# Nanobody swaps against a DUF4384 domain

The target is a DUF4384 domain-containing protein from Pseudomonadota.

Target sequence: MEKDDTRRAMSYNAAVEAGLEPRTYEFKNVPEGVWAARLDFKVWSNKSAAGHLRCYFTSHADNSRYLLSAFRPTQPGSRRYSPKDDGIDFSQPGLNGQSFLLEVGRTAKGIVSWIGAEFDEDA

Starting nanobody, numbered sequentially along the chain: QVQLQESGGGLVQAGGSLRLSCAASGSNFSHLDFDWDRQAPGKQRELVATILVNGLTDYADSVKGRFTISRDNAKNTVYLQMNSLKPEDTAVYYCNAEDVNTFDDDSNYWGQGTQVTVSS

Predicted starting complex, target first:
Amino acid sequence: MEKDDTRRAMSYNAAVEAGLEPRTYEFKNVPEGVWAARLDFKVWSNKSAAGHLRCYFTSHADNSRYLLSAFRPTQPGSRRYSPKDDGIDFSQPGLNGQSFLLEVGRTAKGIVSWIGAEFDEDA
Amino acid sequence: QVQLQESGGGLVQAGGSLRLSCAASGSNFSHLDFDWDRQAPGKQRELVATILVNGLTDYADSVKGRFTISRDNAKNTVYLQMNSLKPEDTAVYYCNAEDVNTFDDDSNYWGQGTQVTVSS
């Protein structure tokens, strides 16, 4: 599976080559609840047969950068990028740069739980 | 750059347990997603378990309920606890890591593997 070719203003390696502070994405201190964000880009893991999708977002509220990851479903009823049956398939092309309302919670152990997403059509 | 070294493999009877360790050296352990993969002779490598930077885990159906992946960021080590082992679990087990903030080049690291053999 080839990487998503969507261009972004500055990737980690591009910032380093230009002598700039590279962008980093926060993955532990992700806001809970519902918040609006732009999808910057996404990367499939290429190292495992099942794979998972890392989605990189910039929050509209304060431009903070967050990573949300989802496992590829392998069976009917498996979780995807949204736990609802009509969730958005973030692997589809054409989503980079679009805005979403993201719902994020935490498990009993405090682990970030990407619960759902909708297109942010009212923006 | 990250270097990975697996340990904890060996010979065990069916129904037994083993704990594999994957020690990471270098930098950025807390930025790494980890997998355990395995490869039996004559078979393709398959995913066994995944643990992400935020602690989220997933497992192959064939090992769910028997294997547990965990990470200890203070010790820069990932573990695979393998219980109720079956002869079908016999394989070389590989630790694999990927840096989540390095998007398009050599962010993928593999260990040398550790042999697990489960006798009937």

Every structure and binding change here is a computed prediction, not an experimental observation.

## 1. E98L

Applied to the starting binder, E98L is predicted to be highly detrimental to binding. In CDR3, E98 forms a salt bridge with target R54, hydrogen-bonds to target S45 and rests against target K47. The mutant has no reliable pose. Leucine offers neither charge nor hydrogen bonds, which likely suits this basic patch poorly.

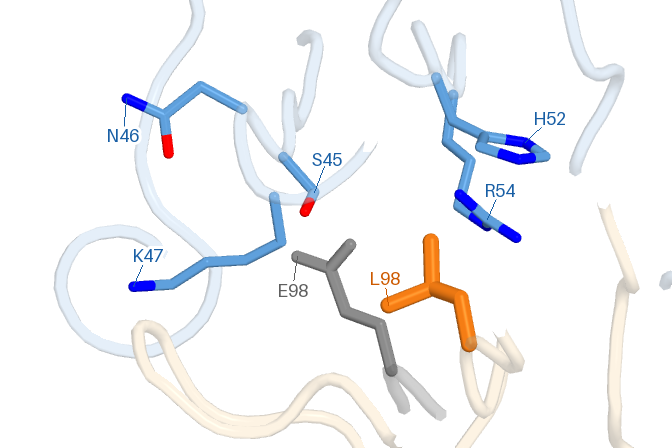
E98L near target S45, K47 and R54, with the old side chain gray, the new one orange and target residues blue. Throughout, dashed lines are the polar contacts of just the one model drawn; the description keeps to bonds found in a majority of the models.

## 2. L52H

With L52H, predicted affinity falls sharply. The binder's L52, in CDR2, lies against the rings of target H52 and F71, and the model cannot place the mutant with confidence. A flat, polar imidazole is plausibly a poor substitute for a nonpolar side chain here.

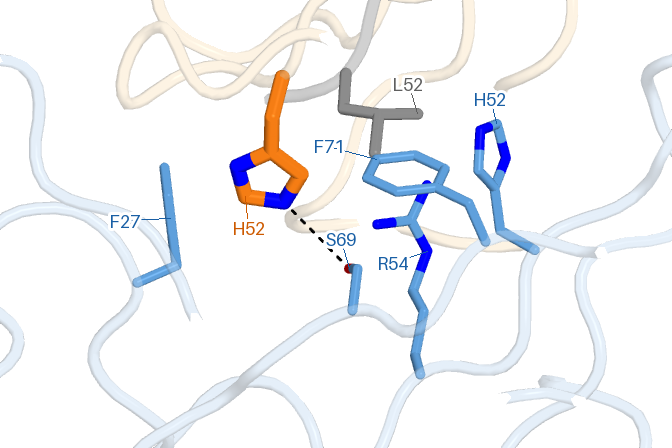
L52H beside target H52 and F71.

## 3. G55L+E98R

G55L+E98R: a much worse binder, by prediction. G55 in CDR2 only grazes target I111, while E98 pairs with target R54. No dependable pose emerges. Arginine brings positive charge toward target K47 and R54, and leucine may strain a loop that had a flexible glycine, but either swap could be responsible.

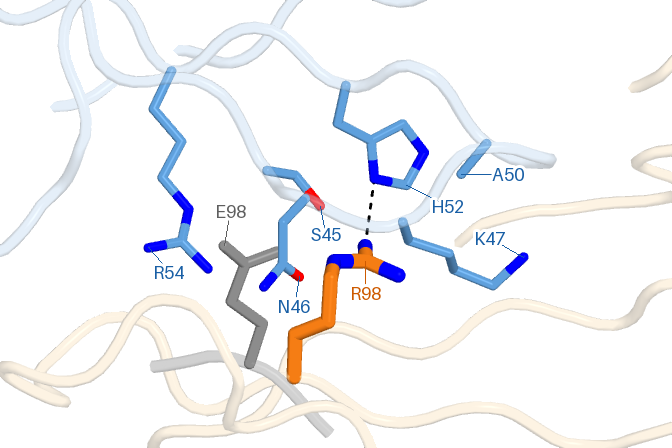
E98R near target S45, K47 and R54.

## 4. S30D+D33E

The CDR1 pair S30D+D33E is predicted to be roughly neutral for binding. Like the serine, D30 brushes target F27, and it now also grazes K28. E33 preserves the aspartate's hydrogen bond and packing with target H52 and its salt bridge with R54. Elsewhere, binder L56 gains target I111, while binder L47, T50 and F103 lose some packing. The parent remains the starting design.

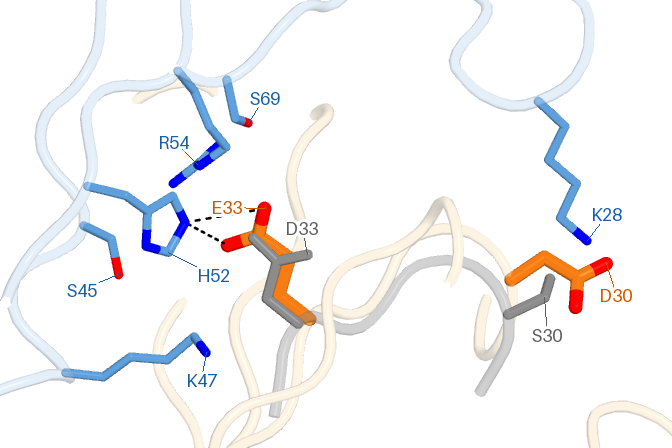
S30D+D33E with target K28, H52 and R54.

## 5. V53I

If the binder takes V53I, its affinity is expected to drop steeply. V53 in CDR2 sits against target F27. Isoleucine adds just one carbon, yet the mutant's pose is uncertain. Space may be tight, though the contacts do not establish that.

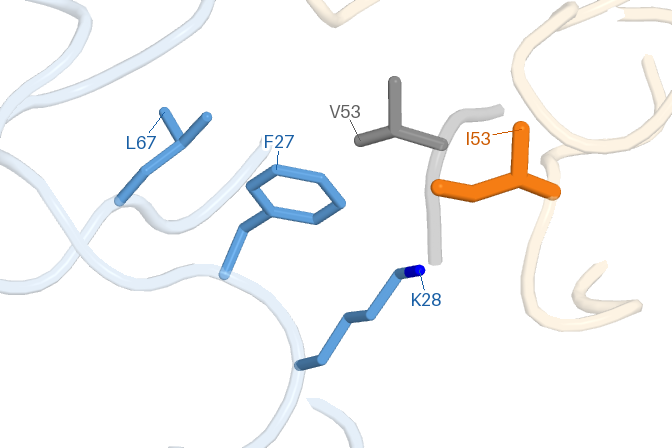
V53I beside target F27, K28 and L67.

## 6. V100A

The forecast for V100A is a far weaker binder. V100 in CDR3 nestles among target F27, R54 and L67, and its backbone hydrogen-bonds to target Y56. The mutant finds no convincing pose. Alanine could still make the backbone bond, so lost side-chain packing is the likelier cause.

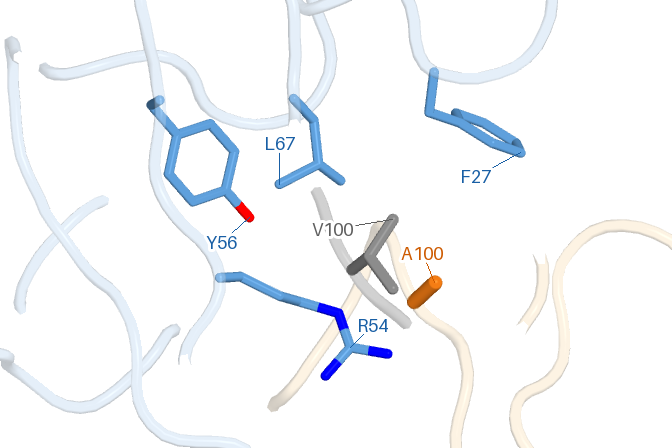
V100A among target F27, R54, Y56 and L67.

## 7. N108F

In this binder, N108F is predicted to do great harm to binding. N108 in CDR3 leans on target K47, and with phenylalanine no trustworthy complex is obtained. A large nonpolar ring may crowd the lysine or disturb CDR3 itself.

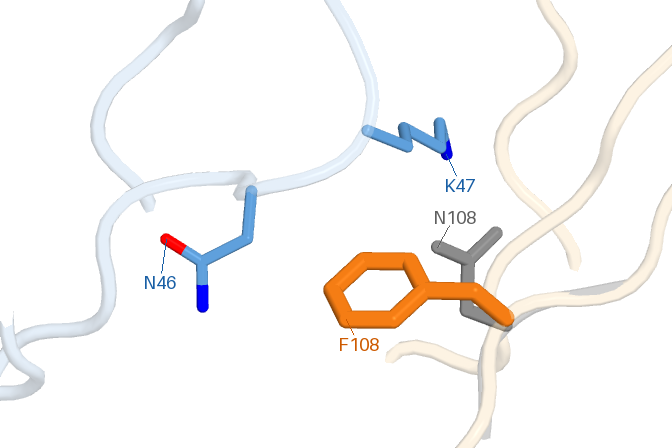
N108F near target N46 and K47, with the mutant laid onto the parent's pose.

## 8. D33Q+L52F

With D33Q+L52F, modelled affinity decreases greatly, and the pose is again unresolved. Glutamine removes the charge that binder D33 presents to target R54. Phenylalanine enlarges the side chain that meets target H52 and F71. The effects cannot be separated, although this and L52H both suggest that the site prefers leucine to a ring.

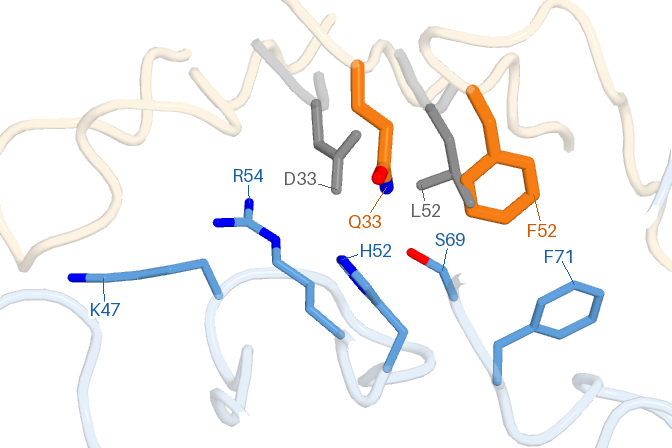
D33Q+L52F near target H52, R54 and F71.

## 9. D104F

D104F: a predicted better binder. D104 in CDR3 has no consistent contact with the target, and F104 only skims target R8. Binder L56 gains packing on target I111, while framework W110 leaves target K47. These small changes do not explain the gain, which might come from altered CDR3 shape or charge. This mutant becomes the parent.

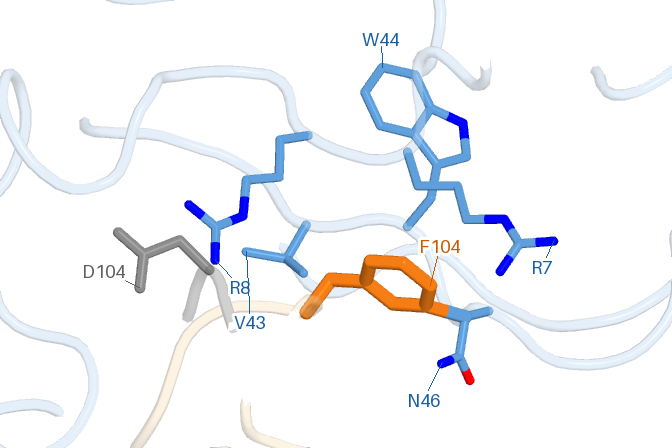
D104F near target R7, R8 and W44, with the old binder laid onto the new pose.

## 10. D33E+D35W

Applied to the new parent, D33E+D35W is predicted to benefit binding. In this parent, D33 contacts target H52 but lacks the salt bridge to R54, which the longer E33 restores. Also in CDR1, W35 gives up the aspartate's salt bridge with target K47 but still packs against it; an indole can cover much of a lysine's hydrocarbon stem.

The pose shifts. Binder L47 now meets target K47 and S48, and binder T50 trades packing on target F71 for a hydrogen bond to the K47 backbone. Binder E98 loses target S45, and binder N101 loses target R23. D33E was neutral alongside S30D, but neither swap is isolated here. Both carry forward.

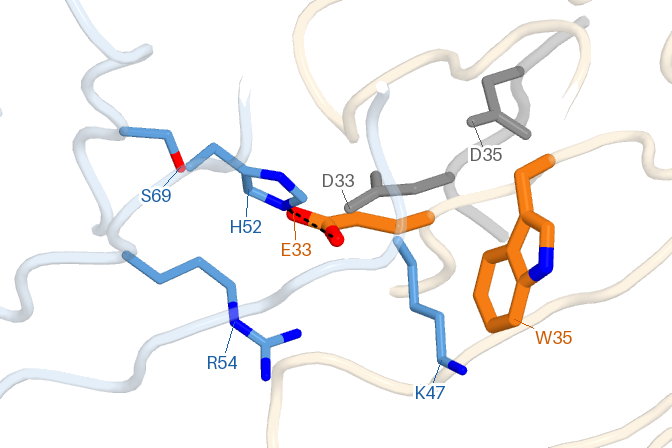
D33E+D35W with target K47, H52 and R54.

## 11. D58L

With D58L, affinity is expected to decline severely. D58 in CDR2 hydrogen-bonds to the backbone of target A49 and A50 and touches F71. The mutant cannot be placed reliably. Leucine is similar in size but cannot accept hydrogen bonds, suggesting that the grip on this target loop matters.

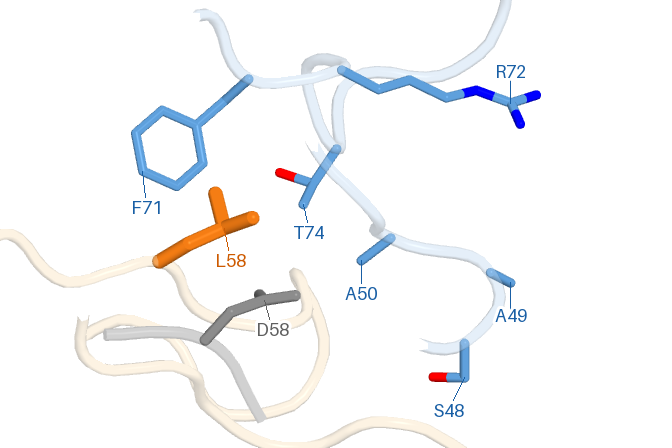
D58L near target A49, A50 and F71.

## 12. W35Y

The prediction for W35Y is a much poorer binder. Tyrosine still lies against target K47, and hydrogen bonds even appear from binder N96 to that lysine and between the backbones of binder F104 and target M10. Binder E33, however, stops packing on target H52. The smaller ring may fill the space less well, but the contacts hardly account for so large a loss.

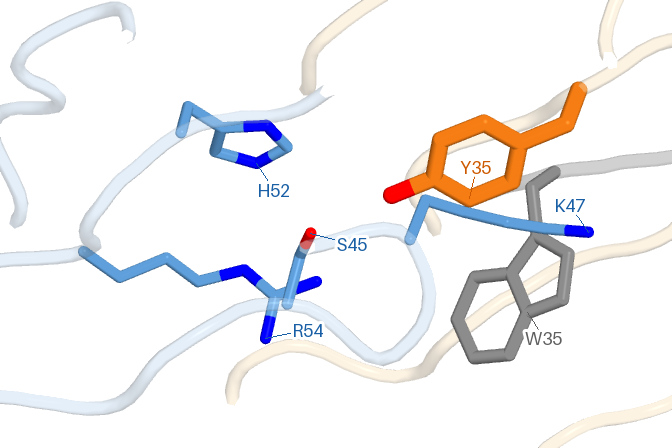
W35Y near target K47, H52 and R54.

## 13. H31L+T50E

Together, H31L+T50E are predicted to be strongly detrimental. L31 in CDR1 keeps the histidine's contact with target F27. In CDR2, T50 bonds to the target K47 backbone and touches S48, whereas E50 forms a salt bridge with K47 and a hydrogen bond with target H52.

The pose moves, binder L47 leaves target S48, and binder D58 loses its bonds to target A49 and A50. The new salt bridge may come at the cost of that loop grip, though H31L could also contribute.

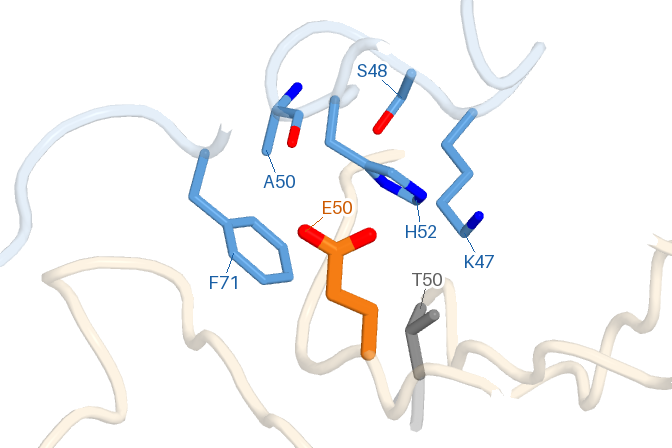
T50E near target K47, S48, A50 and H52.

## 14. H31Y

With H31Y, predicted affinity increases. Binder H31 packs against target F27; tyrosine does too, and adds a hydrogen bond to that residue's backbone. A longer aromatic side chain with a hydroxyl tip seems well suited to doing both jobs. Y31 joins the parent.

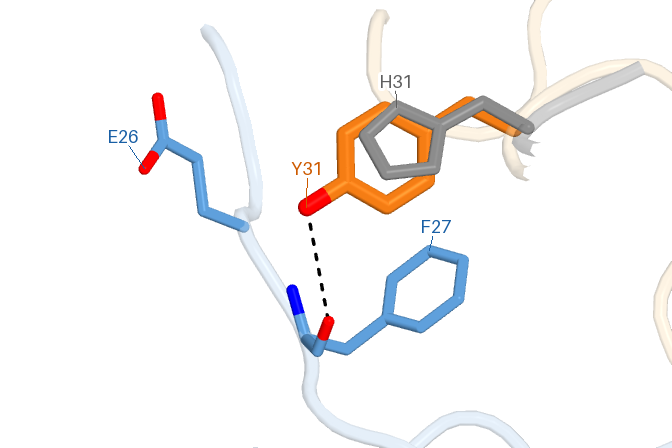
H31Y beside target E26 and F27.

## 15. D58G

D58G: computed to be a far worse binder, with no settled pose. Glycine removes the side chain that bonds to the backbone of target A49 and A50 and touches F71. Since both leucine and glycine fare badly, the carboxylate is probably what counts.

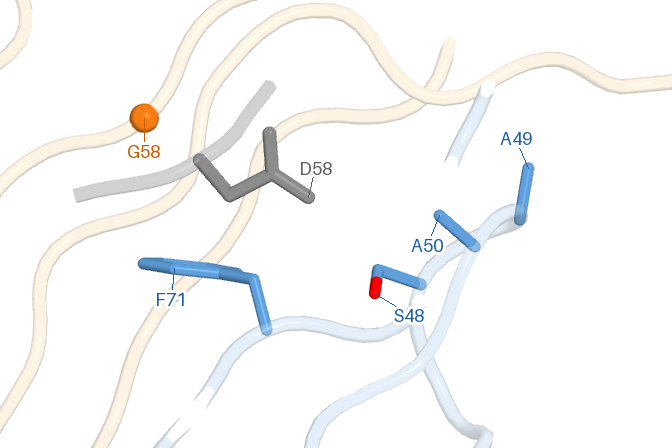
D58G near target A49, A50 and F71.

## 16. E33D+N101S

Applied to this parent, E33D+N101S is predicted to weaken binding. The shorter D33 scarcely reaches target H52 and R54, losing the glutamate's hydrogen bond and salt bridge. In CDR3, S101 retains the backbone-to-backbone bond with target Y25 but lacks the asparagine's side-chain bonds to the Y25 and E26 backbone. Binder D105 gains contacts with target M10 and S11, apparently too little to compensate. Either shortening could explain the decline.

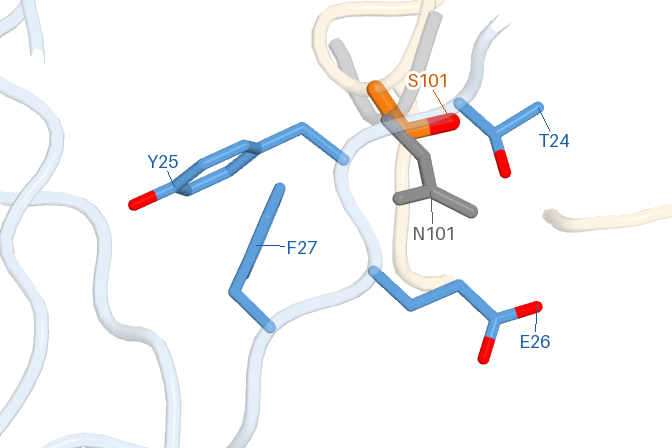
N101S beside target Y25, E26 and F27.

## 17. V100P

With V100P, affinity is expected to fall a long way. Proline retains valine's packing on target F27, R54 and L67 and the backbone bond to Y56, and binder N101 gains packing on target Y25 and F27. Yet binder Y31 loses its hydrogen bond to target F27, and binder L56 leaves target I111 and S113. The rigid ring may change how CDR3 seats the other loops.

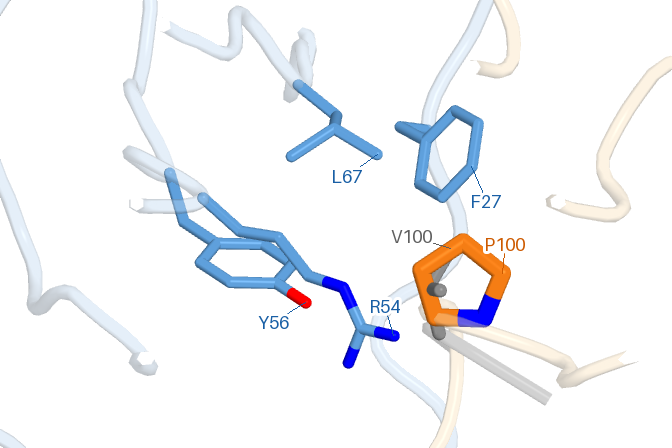
V100P among target F27, R54, Y56 and L67.

## 18. D105Q

D105Q: predicted to be a neutral change. D105 in CDR3 only brushes target A9, M10 and S11, while Q105 rests on target P22. Binder N101 gains target F27, but binder F104 loses the packing it has by now acquired on target Y12 and P22. The exchanges appear to cancel, and the parent is retained.

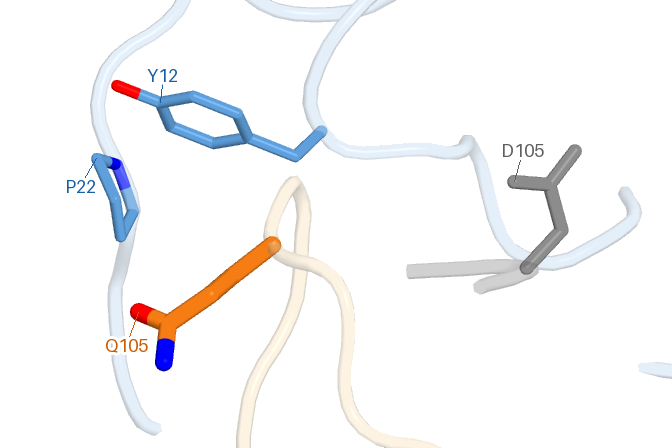
D105Q near target Y12 and P22, with the old binder laid onto the new pose.

## What the predictions favor

The best design is the parent from mutant 14, carrying H31Y+D33E+D35W+D104F. It is predicted to bind far better than the starting nanobody, and its interface is modelled with confidence.

Final sequence: QVQLQESGGGLVQAGGSLRLSCAASGSNFSYLEFWWDRQAPGKQRELVATILVNGLTDYADSVKGRFTISRDNAKNTVYLQMNSLKPEDTAVYYCNAEDVNTFFDDSNYWGQGTQVTVSS

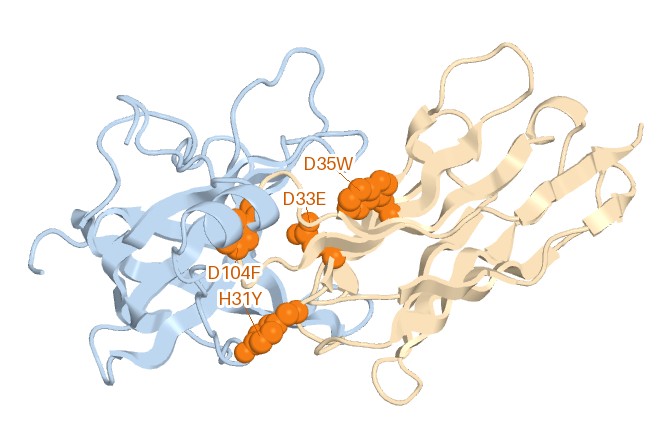
The final complex, with the target pale blue, the binder pale orange and the side chains that differ from the start as orange spheres.

The predictions favor acids facing target R54: glutamate at binder 98 and, in the final pose, at 33, where it also reaches target H52. Along the target loop from K47 to A50, they favor tryptophan at binder 35 against the lysine, with binder T50 and D58 hydrogen-bonding to the backbone.

Around target F27 and F71, close fit appears to matter. The favored binder residues are leucine at 52, valine at 53 and 100, and tyrosine at 31, which both packs and hydrogen-bonds. Binder N101 holds the backbone of target Y25 and E26. Phenylalanine is favored at binder 104, where it finally lies against target M10, S11, Y12 and P22, while neighboring 105 tolerates aspartate or glutamine.

The predictions argue against removing the binder's acid at 58 or 98, placing rings at 52 or 108, enlarging 53, reducing W35 to tyrosine, or putting alanine or proline at 100. An added salt bridge or hydrogen bond is no guarantee of a predicted gain, especially when existing contacts are lost along the way.